# Fitting an antibody to a greasy patch with acidic edges

This site on an actinomycete polyketide cyclase/dehydrase mixes exposed hydrophobic side chains with carboxylates. An antibody Fv has to cover the greasy surface without stranding those charges away from water or a polar partner.

Target: MWQHEYTAETAAAPHAVWAVLSDLDHWTDWDTSMEAVALDGPFEVGGTVTMTPIGQEPIVSVITRIEPGRAYADRTGFGGAVLDFSHTLTALPNGGTRVVHRLEITGPDVDRLGPELGPMITEDFPEAMAALLARAERVA

Starting Fv: VH: QVQLVQSGAEVKKPGASVKVSCKASGYTFTHFFIHWVRQAPGQGLEWMGRIYGGNGVAKYAPRLQDRVTMTRDTSTSTVYMELSSLRSEDTAVYYCARFQVNEENYWGQGTTVTVSS VL: DVVMTQSPLSLPVTLGQPASISCKSSQSLRRKGIPSSLNWFQQRPGQSPRRLIYWAFIRDSGVPDRFSGSGSGTDFTLKISRVEAEDVGVYYCMQTYQLPYTFGQGTRLEIK

Predicted structure:
């Protein structure tokens, strides 16, 4: 397994962070590596999301977790690598939220592909997190 | 099973237009681009343009943009490529293709367009 | 436009021996958060092209592991570790980094 995570905290409550994460129509407002995000049907585990990185062809992902106020996760694959992305939310005693953005890479070729893909793909986690939390603080 | 099935071969005179169809099946047509690529006899591949199935917005290679038009019909999941003011240099096999970074790409079977006087 | 330059343009090889094809872009094919947008295609005689590799080093499904890609930014390589008879054809690199998308000139691989 190759893995990487980035953690940040906000004064915004978990439901405010969740409101931004679960609004896939406005995903690109905080994830600026994407030029388009489209939900391909109902918002449910097993549903598909078509994500288009800037300048790239579309990528299809499958939603793997929907836990309102707690977690959103999706999965995609590239060759022999399976990529699991997650945002997990933990309530803080002061009413705020700790958010963890995590990538796990598994699959038959993880030893070859993880070290090459992982750093490239997670390079923007800090910027995307900052934008997510700023947006959640405006919604609250 | 994704398929891209193109219309049949065409013979045209210089100055005419040609319209090649590409019918897609086996996937959600409105969520992906379809590209057009041509290959003159004995030559390499040339990207002509792409069209988004969802909104029908097309982008063209600058060399061709004054002569090429791409459209789509979501009710039949079909894209069209029309090339006008044909010249002998436009003699080629014309392919439609769907590129997808996390799935196999798919190509139509090709449509031979011959431009001769 | 991004210019893609392949070498060699003709590549005769002996069965079972390695082959290597170079592709250079006139500018970097990388954006932050995204691998290099370089693809390799194979066109066998009389057939439509097929993609072998995307993002410079990810093999498509069903592509034998004797094919590998490497490189980042501007310099890219396709390698075949042991050439087989079915590998005869023309190989193209293609950038999908920015519009208009462009192909290299092609490399014709032939068996001696």
């Amino acid at each position: 397994m190759w893995q990487h995570e980035y953690t940040a905290e906000t004064a915004a409550a978990p439901h405010a962070v969740w409101a931004v994460l679960s609004d896939l129509d406005h995903w690109t407002d905080w994830d600026t590596s994407m030029e388009a995000v489209a939900l391909d049907g109902p918002f449910e585990v097993g549903g598909t999301v078509t994500m288009t990185p800037i300048g790239q062809e579309p990528i299809v992902s499958v939603i793997t977790r929907i836990e309102p106020g707690r977690a959103y996760a999706d999965r995609t694959g590239f060759g022999g690598a399976v990529l699991d992305f997650s945002h997990t939310l933990t309530a803080l005693p002061n009413g705020g939220t700790r958010v963890v953005h995590r990538l796990e890479i598994t699959g038959p070729d993880v030893d070859r592909l993880g070290p090459e893909l992982g750093p490239m793909i997670t390079e923007d986690f800090p910027e995307a997190m900052a934008a997510l939390l700023a947006r959640a603080e405006r919604v609250a | 099973q994704v398929q891209l099935v193109q219309s049949g071969a065409e013979v045209k005179k210089p100055g005419a237009s040609v319209k090649v169809s590409c019918k897609a099946s086996g996937y959600t047509f409105t969520h992906f681009f379809i590209h057009w690529v041509r290959q003159a006899p004995g030559q390499g591949l040339e990207w002509m343009g792409r069209i988004y199935g969802g909104n029908g917005v097309a982008k063209y290679a600058p060399r061709l943009q004054d002569r090429v038009t791409m459209t789509r019909d979501t009710s039949t999941s079909t894209v069209y490529m029309e090339l006008s003011s044909l010249r002998s240099e436009d003699t080629a096999v014309y392919y439609c293709a769907r590129f997808q970074v996390n799935e196999e790409n798919y190509w139509g079977q090709g449509t031979t367009v011959t431009v001769s006087s | 436009d991004v210019v893609m330059t392949q070498s060699p343009l003709s590549l005769p090889v002996t069965l079972g021996q390695p082959a290597s094809i170079s592709c250079k872009s006139s500018q970097s094919l990388r954006r932050k958060g995204i691998p290099s947008s370089l693809n390799w295609f194979q066109q066998r005689p009389g057939q439509s092209p097929r993609r072998l590799i995307y993002w410079a080093f990810i093999r498509d499904s069903g592509v034998p592991d004797r094919f590998s890609g490497s490189g980042s930014g501007t310099d890219f390589t396709l390698k075949i570790s042991r050439v087989e008879a079915e590998d005869v054809g023309v190989y193209y690199c293609m950038q999908t980094y920015q519009l208009p998308y462009t192909f290299g000139q092609g490399t014709r691989l032939e068996i001696k």

All structures and binding outcomes here are computed predictions, with no experiment behind them. Numbering is sequential along each chain. Antibody residues are labelled heavy or light; unlabelled residues are the target's. Each variant is built on and compared with the template, the best design so far.

## 1. Light I34A and light Y54I

Light I34 rests against P53 and Q56, while light Y54 touches F78 and hydrogen-bonds to the G79 backbone. The pair is predicted to be beneficial, and this variant becomes the template.

The alanine only grazes Q56 and M120, the isoleucine keeps just F78, and light P35 gains L117. A smaller side chain may let CDR-L1 settle differently, though neither mutation is isolated here.

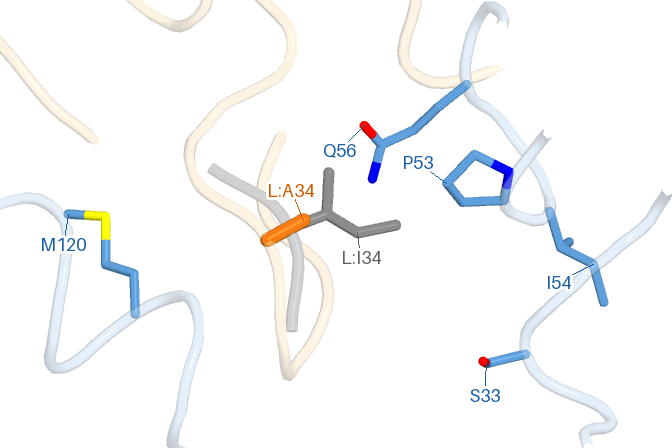
Light I34A near P53, Q56 and M120, with the old side chain gray, the new one orange and target residues blue. Throughout, dashed lines are the polar contacts of just the one model drawn; some don't hold up in repeat predictions, and the text doesn't count them.

## 2. Light G33Y and light Y97L

Light G33 hydrogen-bonds to E123 through its backbone, and light Y97 brushes G55. Predicted binding is reduced.

The leucine still brushes G55. The new tyrosine lies against E123 and D124, but the backbone bond disappears and light R30 loses M120 and E123. Bulk in place of glycine may distort the loop.

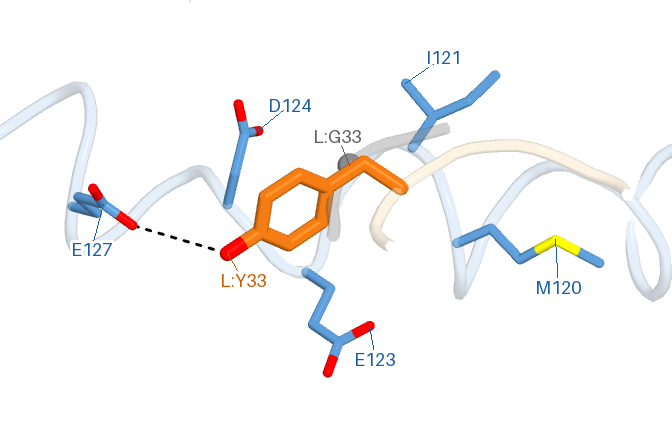
Light G33Y beside M120, E123 and D124.

## 3. Light K32R

Light K32 lies against E123 and D124. Arginine is predicted to be neutral, so the template stays.

It bonds to the E123 backbone and forms a salt bridge with E127, gains perhaps offset by the cost of shedding water.

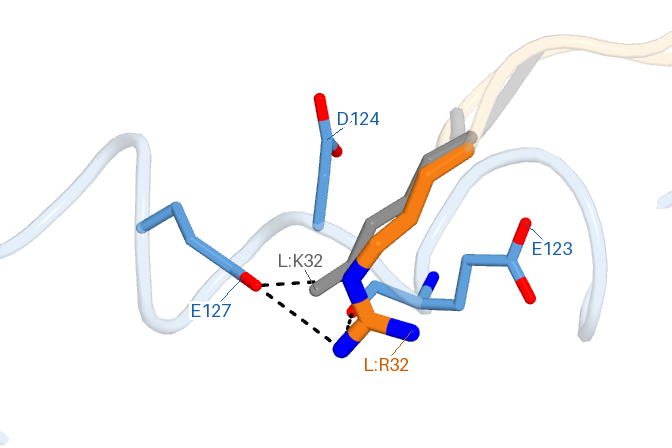
Light K32R with E123, D124 and E127.

## 4. Light R30L and light R59K

Light R30 leans on M120 and pairs with E123; light R59 pairs with D109 but sits near the positive R112. This variant is predicted to bind far worse.

Leucine makes no lasting contact, and lysine merely skims G79 and D109. The lost salt bridges are a likely cause, in unknown shares.

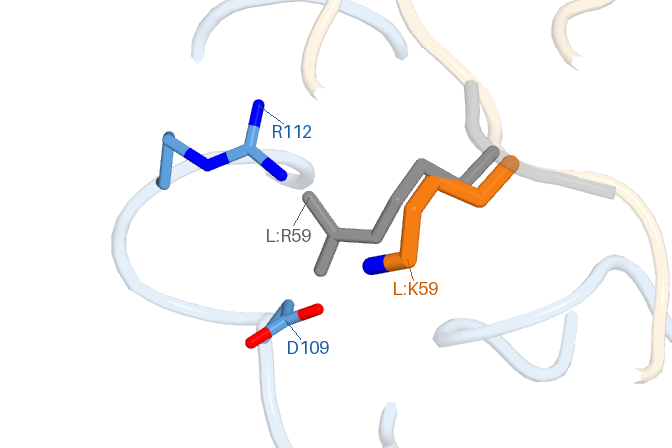
Light R59K with D109 and R112.

## 5. Light P35A and light I58N

Light P35 covers L117 and M120, and light I58 covers F78 and L113. The mutations are predicted to be severely damaging.

Alanine hardly reaches the proline's partners, and asparagine retains only F78. Together they probably leave the hydrophobic patch poorly covered, and losing proline may also loosen the loop.

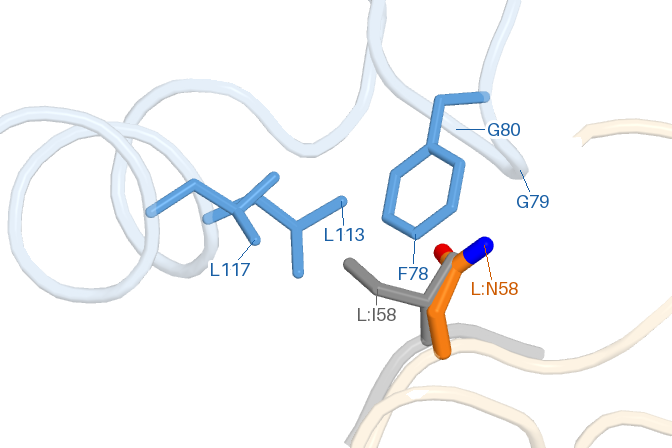
Light I58N near F78, L113 and L117.

## 6. Heavy H31N

Heavy H31 contacts A38, D40 and T50, hydrogen-bonding to D40. Predicted binding is essentially unchanged, and the template keeps histidine.

Asparagine only skims this surface and drops the hydrogen bond, suggesting that these contacts contribute little.

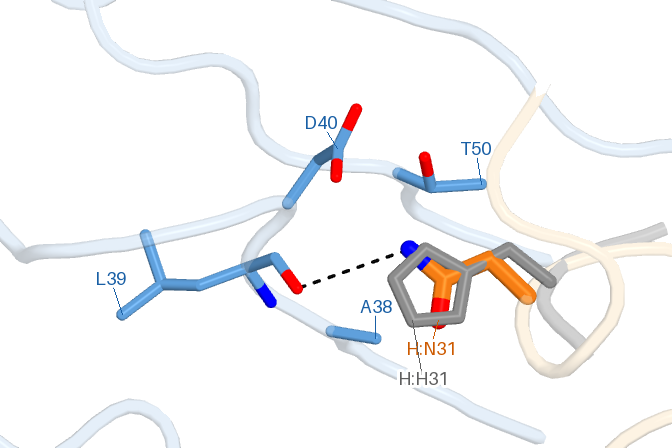
Heavy H31N with A38, L39, D40 and T50.

## 7. Light A34Y and light P35S

Light A34 grazes Q56 and M120, while light P35 sits on L117 and M120. The combination is predicted to be deleterious.

Tyrosine reaches P53 and Q56, but serine loses L117 and scarcely meets M120. Both variants lacking the proline fare worse, which hints at its value, although the bulky tyrosine could contribute.

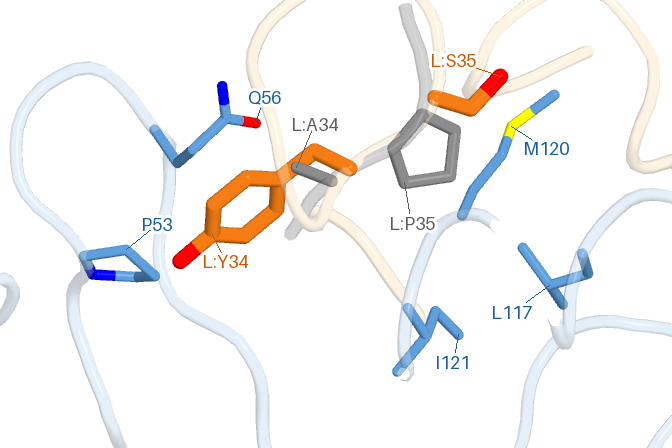
Light A34Y and light P35S among P53, Q56, L117 and M120.

## 8. Heavy F99P and light G33N

Heavy F99 lies against E57, and the light G33 backbone bonds to E123. The variant is predicted to bind worse.

Proline still touches E57. Asparagine meets E123 and D124, and, as with tyrosine here, the backbone bond and the light R30 contacts vanish. That repetition suggests the loop needs glycine, though the proline may carry its own cost.

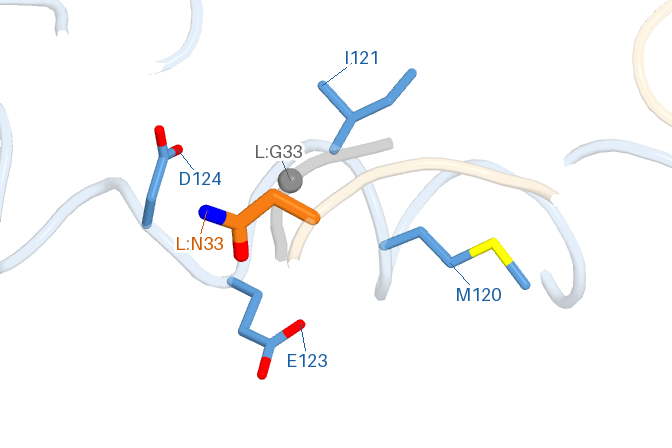
Light G33N beside M120, E123 and D124.

## 9. Heavy V101S

Heavy V101 touches E57, I59 and F78 and shares a backbone hydrogen bond with P58. Serine is predicted to be tolerated, but is not carried forward.

It keeps the P58 bond and trades the packing for a hydrogen bond to the E57 backbone, while heavy R50 loses its E57 salt bridge. The main chain may matter more than the side chain here.

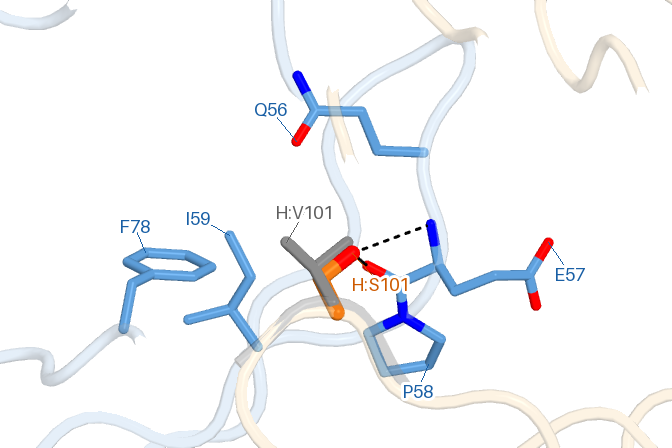
Heavy V101S with E57, P58, I59 and F78.

## 10. Heavy R50N and light Y97D

Heavy R50 forms salt bridges with E35 and E57; light Y97 just reaches G55. These mutations are predicted to be harmful.

Asparagine has no stable contact, and aspartate remains at the fringe of G55. Removing a positive charge while adding a negative one probably suits this acidic region poorly.

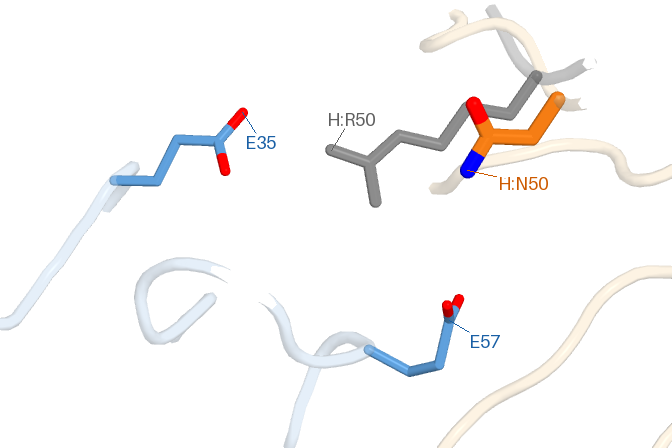
Heavy R50N with E35 and E57.

## 11. Heavy N102D and light K32F

Heavy N102 nestles against I59, T76 and F78, bonding to the V60 and G77 backbones. Light K32 contacts E123 and D124. Predicted binding is reduced.

Aspartate keeps only V60 and F78, and phenylalanine lies against E123, D124 and E127. Partly burying a carboxylate could be costly, as could removing a positive charge from among acids.

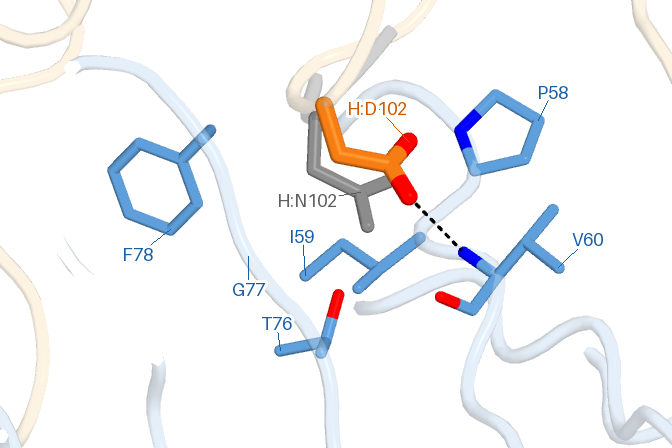
Heavy N102D near I59, V60, T76, G77 and F78.

## 12. Heavy V101I and light R59I

Heavy V101 contacts E57, P58, I59 and F78, and light R59 pairs with D109 near R112. The changes are predicted to be harmless, leaving the template as it is.

Heavy I101 preserves the valine's contacts. Light I59 only brushes G79, perhaps shedding attraction and repulsion equally. This points toward light R30L as the larger problem in variant 4.

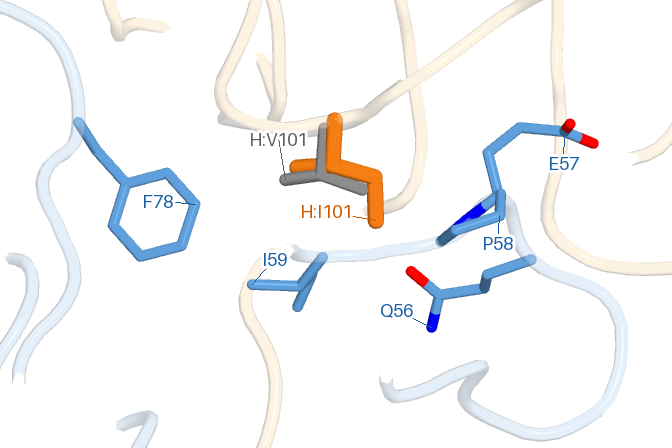
Heavy V101I with E57, P58, I59 and F78.

## 13. Light W55F and light F57N

Light W55 spans I59, F78, L117 and I121 and hydrogen-bonds to Q56. Light F57 covers L113, E116, L117 and M120. The pair is predicted to be damaging.

The new phenylalanine reaches only Q56 and F78, and asparagine hydrogen-bonds to E116. That bond seems a poor exchange for aromatic cover over the helix.

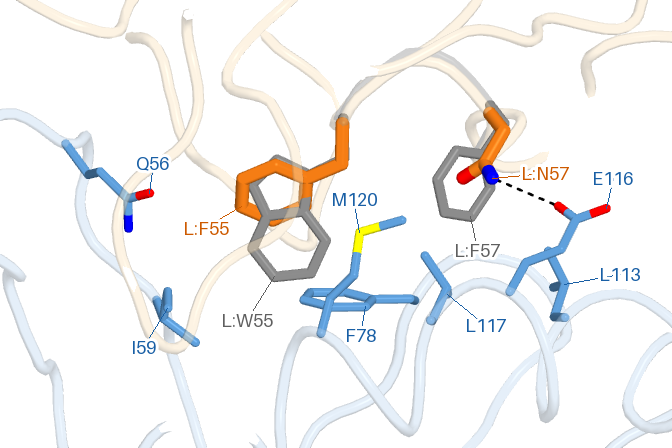
Light W55F and light F57N with Q56, F78, E116 and L117.

## 14. Heavy N105P and light K32R

Heavy N105 has no persistent target contact, while light K32 touches E123 and D124. Predicted binding is improved, and both mutations enter the template.

Arginine again engages E123 and E127, and proline stays off the target. Since arginine alone is neutral, the proline likely matters, by itself or in combination. Contacts do not explain why; it may stiffen CDR-H3.

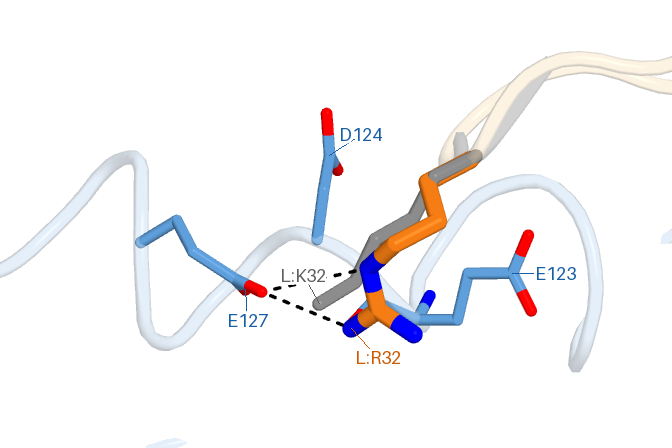
Light K32R beside E123, D124 and E127.

## 15. Light I54Y

In this template, the framework residue light I54 makes no consistent contact. Returning to tyrosine is predicted to be advantageous, and it is kept.

The ring meets F78 and the hydrogen bond to the G79 backbone returns, plausibly explaining the gain. In hindsight, light I34A probably drives variant 1, although the backgrounds differ.

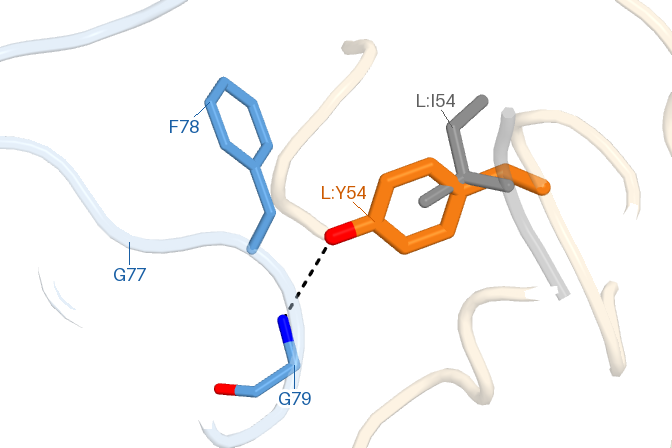
Light I54Y with G77, F78 and G79.

## What this target wants

The best design is variant 15, which differs from the start by light I34A, light K32R and heavy N105P and is predicted to bind far better.

Final Fv: VH: QVQLVQSGAEVKKPGASVKVSCKASGYTFTHFFIHWVRQAPGQGLEWMGRIYGGNGVAKYAPRLQDRVTMTRDTSTSTVYMELSSLRSEDTAVYYCARFQVNEEPYWGQGTTVTVSS VL: DVVMTQSPLSLPVTLGQPASISCKSSQSLRRRGAPSSLNWFQQRPGQSPRRLIYWAFIRDSGVPDRFSGSGSGTDFTLKISRVEAEDVGVYYCMQTYQLPYTFGQGTRLEIK

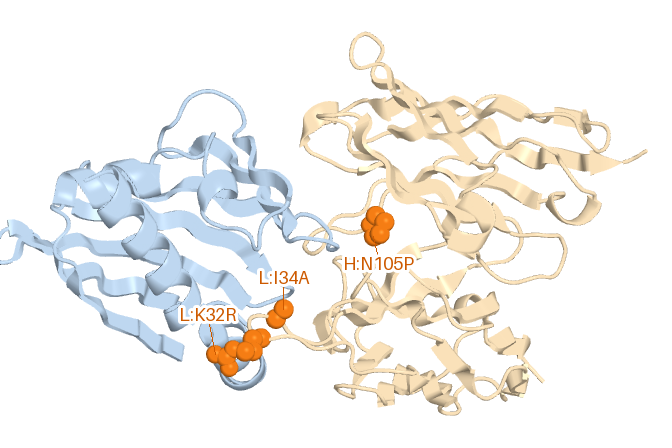
The final complex, with the target pale blue, the antibody pale orange and side chains that differ from the start as orange spheres.

The predictions favor hydrophobic cover over F78, L113, L117 and M120, supplied by aromatic light Y54, light W55 and light F57, together with light I58 and light P35. At the acidic edges they favor arginine: light R30 for E123, and heavy R50 for E35 and E57. A neutral amide at heavy N102 suits the strand backbone.

Loop shape appears to count too, with glycine preferred at light 33, a small residue at light 34 and proline at heavy 105. Heavy 31, heavy 101 and light 59 look more forgiving. Most of this evidence comes from paired mutations, but the predictions disfavor crowding the glycine position, stripping the arginines that face E35, E57 and E123, and placing smaller or polar side chains over the greasy patch.